# Designing a minibinder for UPF0262 protein CC_2345

The target is UPF0262 protein CC_2345.

Target sequence: MSTDARANHRIKSIEIDEESLAAASRDQEQERQVAIFDLLEGNYFEPAEAGDGPYDVRLSLIENRLAFDIASAGHARRHLLSLSPFRGVIKDYFLICDSYYSAIRNSSPQQIEALDMGRRGLHNEGSNLLRERLEGKVKTDLDTARRLFTLICALHWRG

Starting binder sequence: SKYPKFVLILLQPLNAEGYDLTEEISELQNLMESGEITDEKARKIMLRGVRKVREQKEAQEANQ

Modelled complex:
Amino acid sequence: MSTDARANHRIKSIEIDEESLAAASRDQEQERQVAIFDLLEGNYFEPAEAGDGPYDVRLSLIENRLAFDIASAGHARRHLLSLSPFRGVIKDYFLICDSYYSAIRNSSPQQIEALDMGRRGLHNEGSNLLRERLEGKVKTDLDTARRLFTLICALHWRG
Amino acid sequence: SKYPKFVLILLQPLNAEGYDLTEEISELQNLMESGEITDEKARKIMLRGVRKVREQKEAQEANQ
Repeated sequence: MSTDARANHRIKSIEIDEESLAAASRDQEQERQVAIFDLLEGNYFEPAEAGDGPYDVRLSLIENRLAFDIASAGHARRHLLSLSPFRGVIKDYFLICDSYYSAIRNSSPQQIEALDMGRRGLHNEGSNLLRERLEGKVKTDLDTARRLFTLICALHWRG
Repeated sequence: SKYPKFVLILLQPLNAEGYDLTEEISELQNLMESGEITDEKARKIMLRGVRKVREQKEAQEANQ
């Protein structure tokens, strides 16, 4: 096949199976919508055994696994991603984000930077872990992995 | 890098406020002195300290 599949290897739409998740607050729904919008502005998403894109994706939480139901013209494929490796980094990310926003009014620039660098470090850790765990299932780049990790965090929002 | 120093600047005032971060500060300073400090180790120490502060704040709120 001589098609330029890289240009079509992208998520065209993504939706969340809300029935598979705990009920979301209005703020949590807004954060999910922002994360989806950012992802859809540009991404590289090359799922194994899913045909050519672009893809319509549905995310569902099934026990401790995130299901990617991937559809394109005439093709459907499910890939499962275990969330267990991410629970620690996600928990720490929420902790540091909460501390960052609580501290911003009454902290020195160096104190804010300590929290902000920590926050960015945890997000990078989670994004790199996501690329690693998607190996063999979905080929992607780091920018897309960052946006997907942000979306995954939004599924577990506890605020 | 300068990150371990920024973490120290974050934790020391919190310890002075009574959140008891002596272990975290000592560990950070010891690693800095031995040259074994990395940004990753500093981040882990910072997270332990931040968690202690949150837990103590939550305990204080429960007593009100």

All structures and binding effects here are model predictions, and experiments might show something different.

## Helices 1 and 3 along the target's Q110 to E125 stretch

Step 1 makes the mutations I9V and R43E in the starting binder, and the pair is predicted to diminish binding sharply. Beforehand, I9 in binder helix 1 rests against target Q110 and forms a backbone hydrogen bond to target Q111. In binder helix 3, R43 lies over target G118 and G121 and makes a salt bridge with target E125.

The variant cannot be placed reliably on the target, so its contacts are unknown. A glutamate facing E125 would plausibly be repelled, but the shorter side chain at position 9 may share the blame. The starting binder remains the template, meaning the best design so far and the one on which the next step is built.

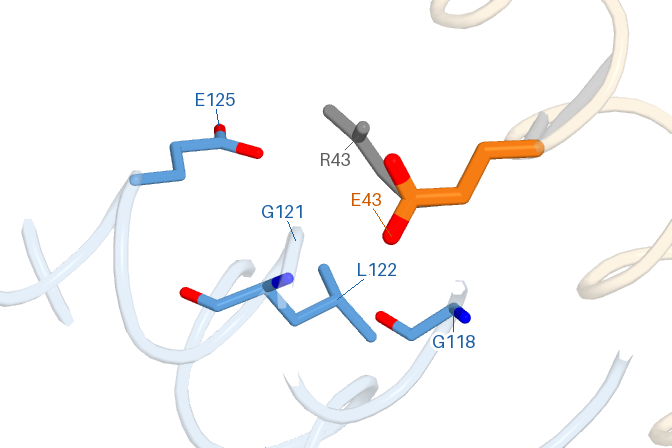
R43E, with the variant laid onto the template's pose near target G118, G121, L122 and E125; the old side chain is gray, the new one orange and the target's residues blue. In every panel, a dashed line is a polar contact in that particular model; the discussion ignores those that don't recur across predictions.

Step 2 introduces F6L in helix 1, which is predicted to boost binding greatly. Leucine touches the same target residues as phenylalanine does, Q110, E113 and A114, while binder K2 gains a salt bridge with target E113. One reading is that a smaller, nonaromatic side chain lets the helices settle together and brings the lysine within reach of its partner. F6L is carried into the template.

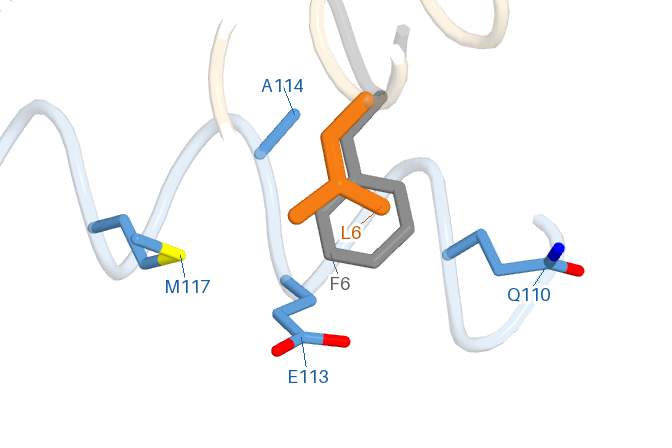
F6L beside target Q110, E113, A114 and M117.

In step 3, K2M changes the binder's N-terminal loop, and predicted binding is reduced. Methionine is long like lysine but uncharged, so it gives up the salt bridge with target E113, and it finds no lasting contact in exchange. This suggests that the charge pair is useful in its own right. The template keeps K2.

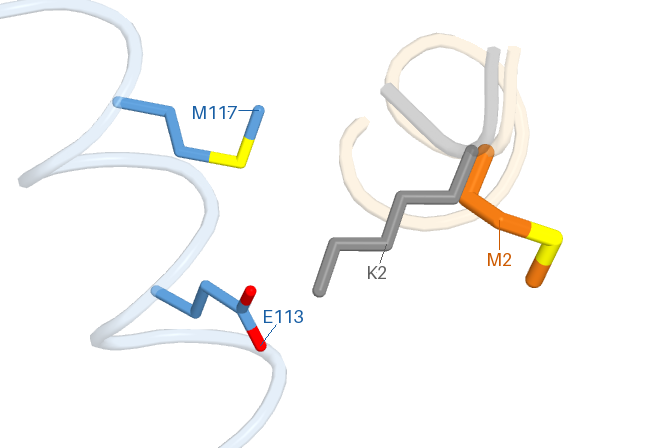
K2M with target E113 and M117.

## Helix 3 across target D92, I96 and E125

Step 4 combines P13V in helix 1 with V50I in helix 3, and the variant is predicted to bind far better. Where P13 only grazes target Q111, valine sits against both Q111 and L115. At position 50, valine's contact with target L95 gives way to isoleucine's contacts with target D92, I96 and L122.

The whole binder shifts as well. Binder L6 reaches target M117, and binder I9 now leans on target Q111 and A114. Binder Y3 leaves target A114 and loses its hydrogen bonds to the backbone of A114 and G118. Proline lacks the amide hydrogen that a regular helix needs, so replacing it may improve helix 1, while isoleucine offers more nonpolar surface. The step does not separate these effects, and both mutations join the template.

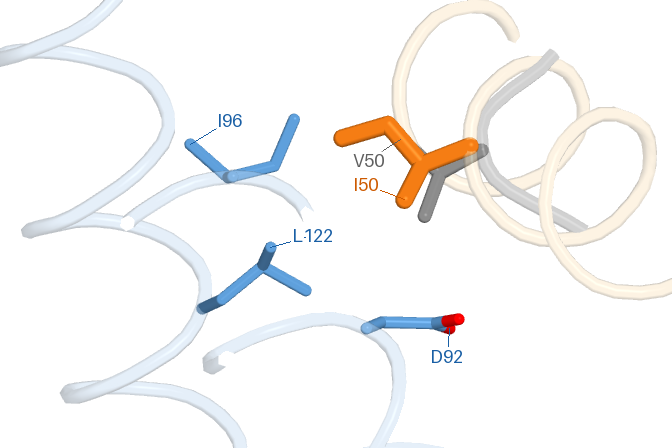
V50I, with the old binder laid onto the new pose, near target D92, I96 and L122.

Step 5, R43H in helix 3, is predicted to be neutral. The salt bridge from arginine to target E125 becomes a hydrogen bond from histidine to the same residue. A polar partner for this glutamate appears to be enough, even without arginine's positive charge. The template retains R43.

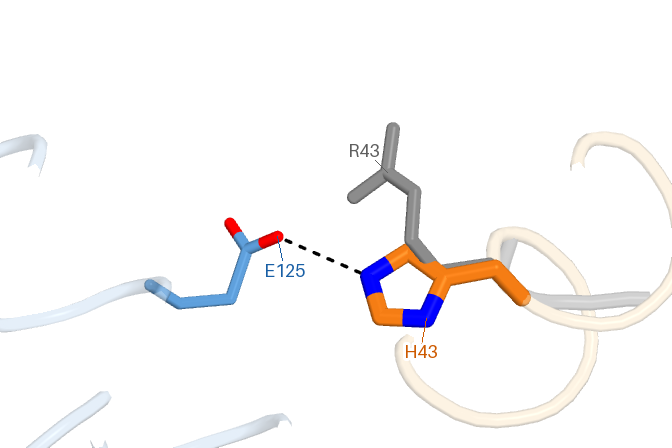
R43H opposite target E125.

With L47F and I50V together in helix 3, step 6 leaves predicted binding essentially unchanged. Binder L47 touches target E125, whereas the larger phenylalanine also covers target G121 and L122. Valine at position 50 keeps target D92 and I96 but no longer reaches L122. The ring may make up for what valine loses, or isoleucine's extra carbon may matter little in this pose. Neither mutation is kept.

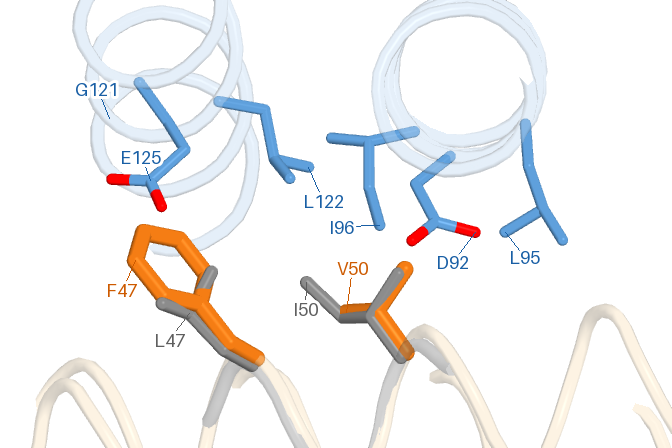
I50V and L47F among target D92, L95, I96, G121, L122 and E125.

Step 7 makes R54K, farther along helix 3, and is predicted to be strongly deleterious. In the template, R54 lies along target G88, K91 and D92 and forms a salt bridge with D92, despite the like charge of target R87 nearby. With lysine, no dependable arrangement of the complex emerges. Since both side chains are positive, charge alone seems insufficient. Arginine's flat guanidinium group probably supplies reach, surface and hydrogen-bond geometry that lysine cannot match. R54 stays.

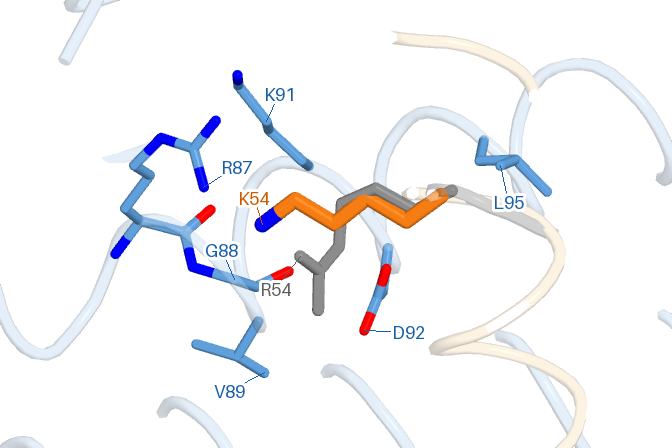
R54K, with the variant overlaid on the template's pose, near target R87, G88, V89, K91, D92 and L95.

## The two contact helices and the N-terminal loop

Step 8 pairs L10F in helix 1 with R54E in helix 3, and predicted binding is greatly reduced. The template's L10 nestles against target A114 and L115, and its R54 pairs with target D92. The variant has no trustworthy docked structure from which to read new contacts. Phenylalanine may be too bulky for the leucine's place, and glutamate would put a negative charge beside D92. Either could account for the loss, and both are dropped.

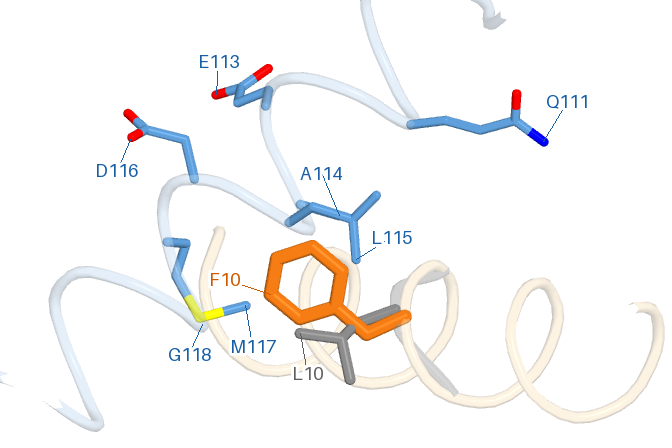
L10F, with the variant laid onto the template's pose, by target Q111, E113, A114, L115, D116, M117 and G118.

The helix 3 mutation L47K, in step 9, is predicted to bind about as well as the template. Lysine turns leucine's simple contact with target E125 into a salt bridge, but binder R43 loses its own bridge to that residue. The glutamate appears to trade one partner for another with no net gain, a reminder to check a mutation's neighbors before counting on a new interaction. The template keeps L47.

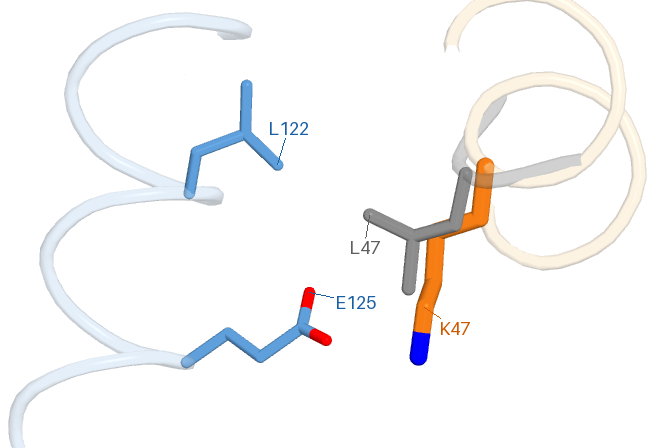
L47K next to target L122 and E125.

Step 10 places S1N at the binder's N terminus and is predicted to be neutral. Neither serine nor asparagine holds a stable contact with the target, which fits a loop end with little part in the interface. S1 remains.

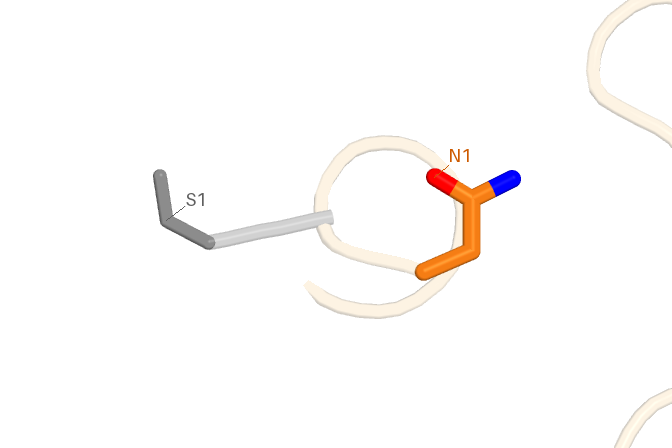
S1N, with the old binder laid onto the new pose and no target residue close enough to draw.

In step 11, L10S alone is predicted to diminish binding severely. Leucine's nonpolar contacts from helix 1 to target A114 and L115 are replaced by a serine hydrogen bond to the backbone of A114. On helix 3, binder L47 picks up target L122, while binder I50 loses target I96. The likely lesson is that a hydrogen bond from a small polar group does not repay the loss of hydrophobic packing here. L10 is retained.

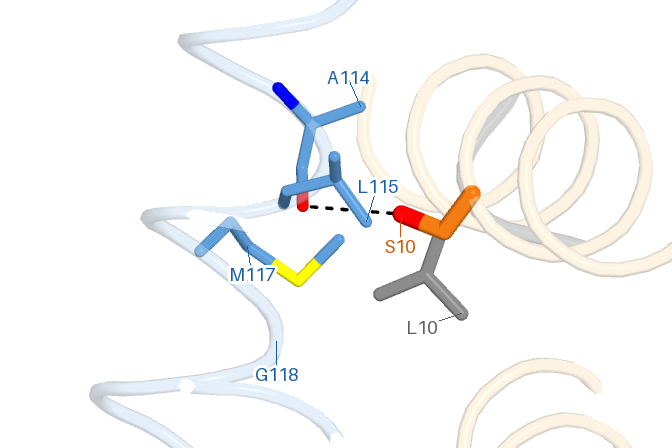
L10S with target A114, L115, M117 and G118.

Step 12 puts V53E into helix 3, and this variant is predicted to bind worse. Valine rests on target L95, which glutamate hardly reaches. Other contacts rearrange: binder V7 meets target M117, binder L47 meets target L122, and binder R54 gains target L95 while losing target G88. These additions apparently do not offset placing a charged group where a nonpolar one covers a leucine. The template keeps V53.

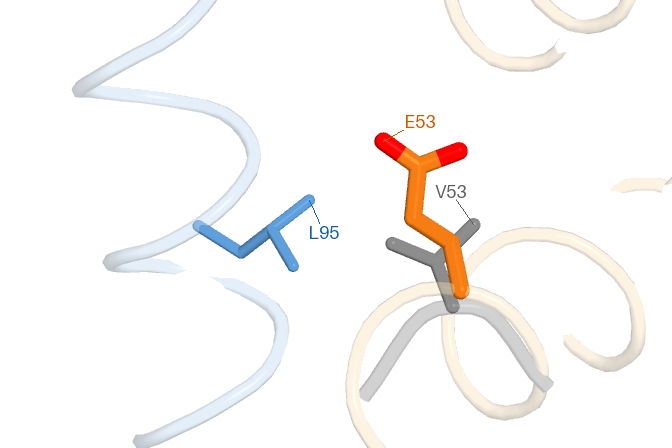
V53E beside target L95.

Step 13 trims the beginning of helix 1 with Y3A, and predicted binding is about the same. Tyrosine lies against target M117, whereas alanine only brushes it. Binder M46 also loses M117, and binder L47 gains target L122. The ring seems dispensable in this pose, perhaps because its hydrogen bonds to the target backbone have been absent since step 4. With no gain from alanine, Y3 stays.

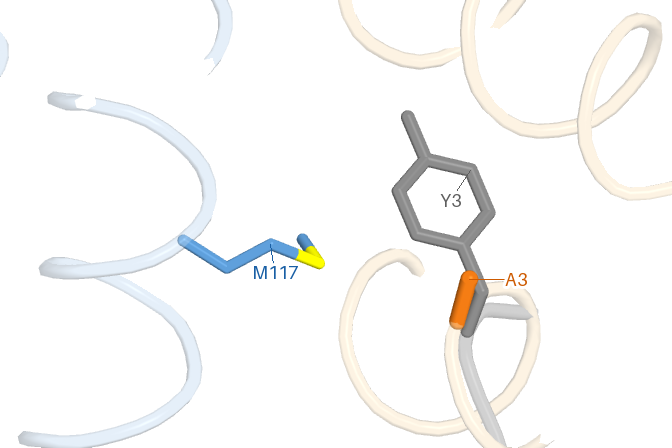
Y3A near target M117.

Step 14 joins S1A in the N-terminal loop to R54E in helix 3, a combination predicted to be highly deleterious. In the template, S1 has no persistent partner, while R54 contacts target G88 and K91 and pairs with target D92. The variant's position on the target is uncertain. Charge reversal at position 54 is the likelier cause, given that position 1 tolerates asparagine and position 54 does not tolerate even lysine, though R54E is not tested alone. The template is unchanged.

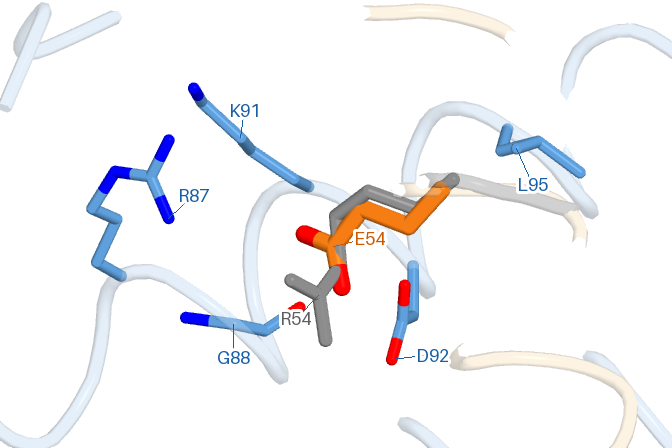
R54E, with the variant overlaid on the template's pose, near target R87, G88, K91, D92 and L95.

With L10Y in helix 1 and I50F in helix 3, the variant of step 15 is predicted to bind much worse. The template's L10 fits against target A114 and L115, and its I50 against target D92, I96 and L122. No reliable binding mode is found once both are aromatic. Rigid, bulky rings may hold the helices away from the target, but the effect cannot be assigned to either mutation. Neither is carried forward.

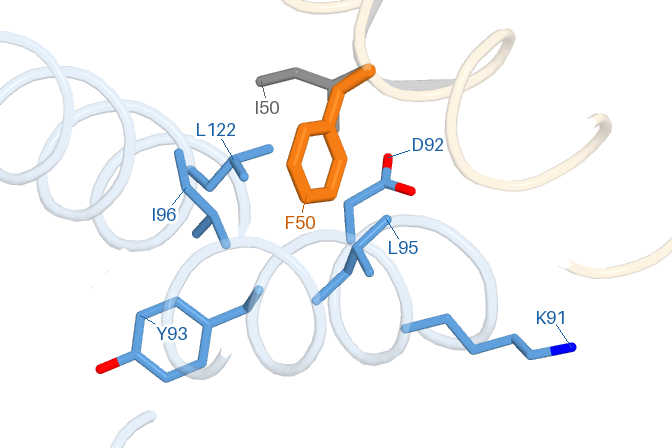
I50F among target K91, D92, Y93, L95, I96 and L122.

## The patch around target M117 and the surrounding binder surface

Step 16 makes G35N in the binder loop leading to helix 3, with no appreciable change in predicted binding. Neither residue engages the target in a sustained way. Asparagine can adopt some of the backbone conformations that glycine favors in turns, which may help the loop accept it. The template retains G35.

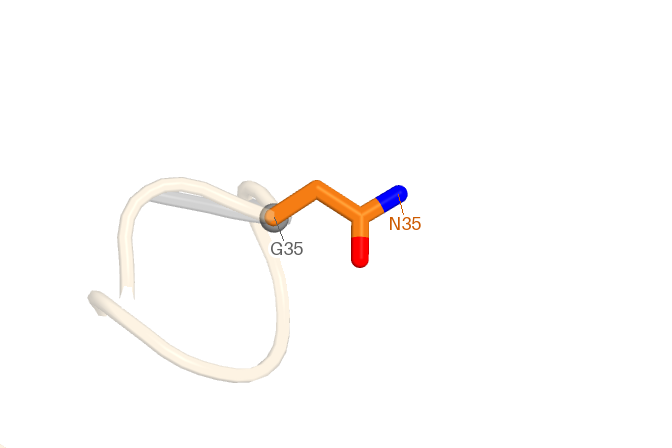
G35N, with no target residue near enough to be shown.

Step 17 changes neighbors in helix 1, L6V and V7K, and is predicted to diminish binding markedly. Binder L6 spans target E113, A114 and M117, but the shorter valine keeps only A114 and M117. Binder V7 makes glancing contact with M117, and lysine there makes none that persists. Binder L47 gains target L122.

Valine's shorter reach and lower helix propensity could both matter, as could a new charge near the methionine. The paired mutations leave these explanations unresolved, and the template keeps L6 and V7.

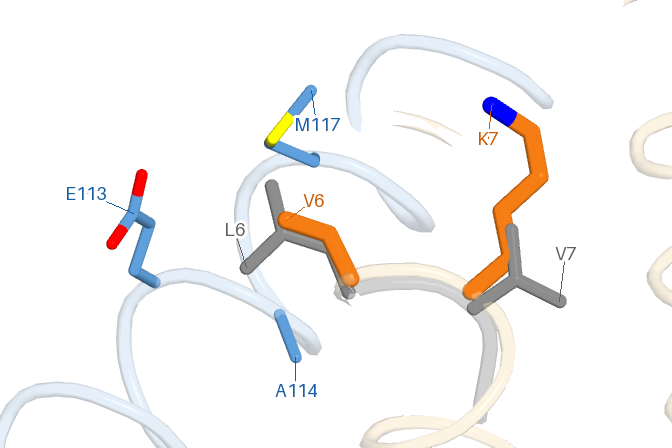
L6V and V7K alongside target E113, A114 and M117.

Step 18 reverses a charge in helix 3 with K41E and is predicted to be neutral. Neither lysine nor glutamate has a regular partner on the target. The cost of a charge reversal thus seems to depend on what the side chain faces, even within a helix that forms part of the interface. K41 stays.

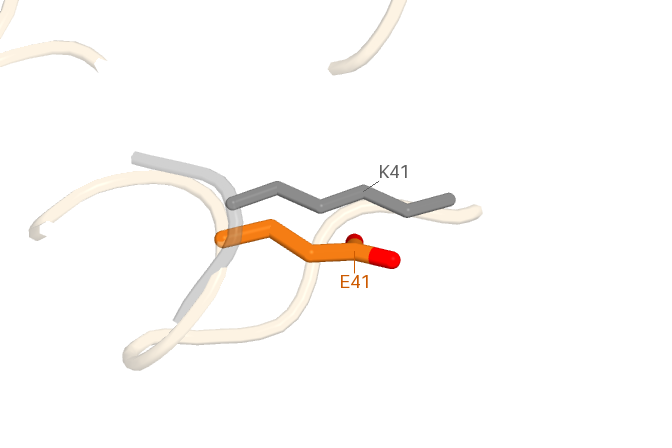
K41E, with no target residue within drawing distance.

## The whole interface

The best design in the series is the template from step 4, carrying F6L, P13V and V50I. It is predicted to bind far better than the starting binder, and its interface is modelled with confidence.

Final binder sequence: SKYPKLVLILLQVLNAEGYDLTEEISELQNLMESGEITDEKARKIMLRGIRKVREQKEAQEANQ

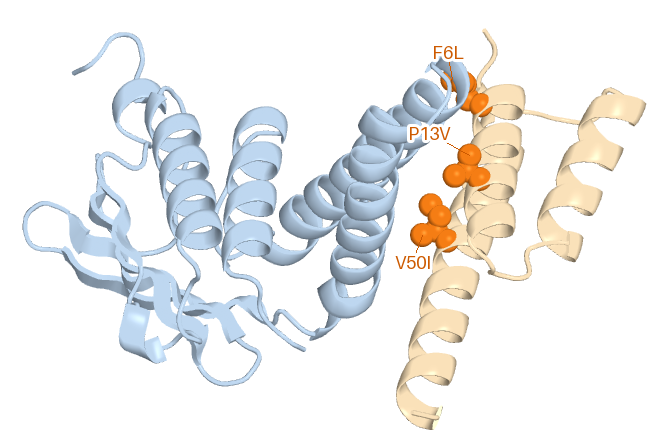
The whole final complex, with the target pale blue, the binder pale orange and the side chains that differ from the start as orange spheres.

On binder helix 1, the predictions favor a row of medium-sized aliphatic side chains. L6, I9, L10 and V13 together cover target Q110, Q111, E113, A114, L115 and M117. Single mutations support leucine over phenylalanine at position 6 and over serine at position 10, while the evidence for V13 comes only alongside I50. Just before this helix, a lysine at position 2 is favored as a partner for target E113.

On helix 3, they favor an aliphatic residue at position 50 against target I96 and L122, a nonpolar one at 53 against target L95, and specifically arginine at 54 for target D92. Target E125 is less selective, accepting arginine or histidine at binder position 43, or lysine at 47. In the final model, binder L14 also touches target I96, binder E17 hydrogen-bonds to target S99, and binder E58 forms salt bridges with target R87 and K91, although no step tests these positions.

The predictions disfavor serine at binder position 10, methionine at 2, glutamate at 53 and lysine at 54. Aromatic rings at 10 or 50, glutamate at 43 or 54, and L6V with V7K also look best avoided, though that evidence comes from paired mutations. The single changes tried at binder positions 1, 3, 35 and 41 make little predicted difference, so these sites appear to leave room for variation.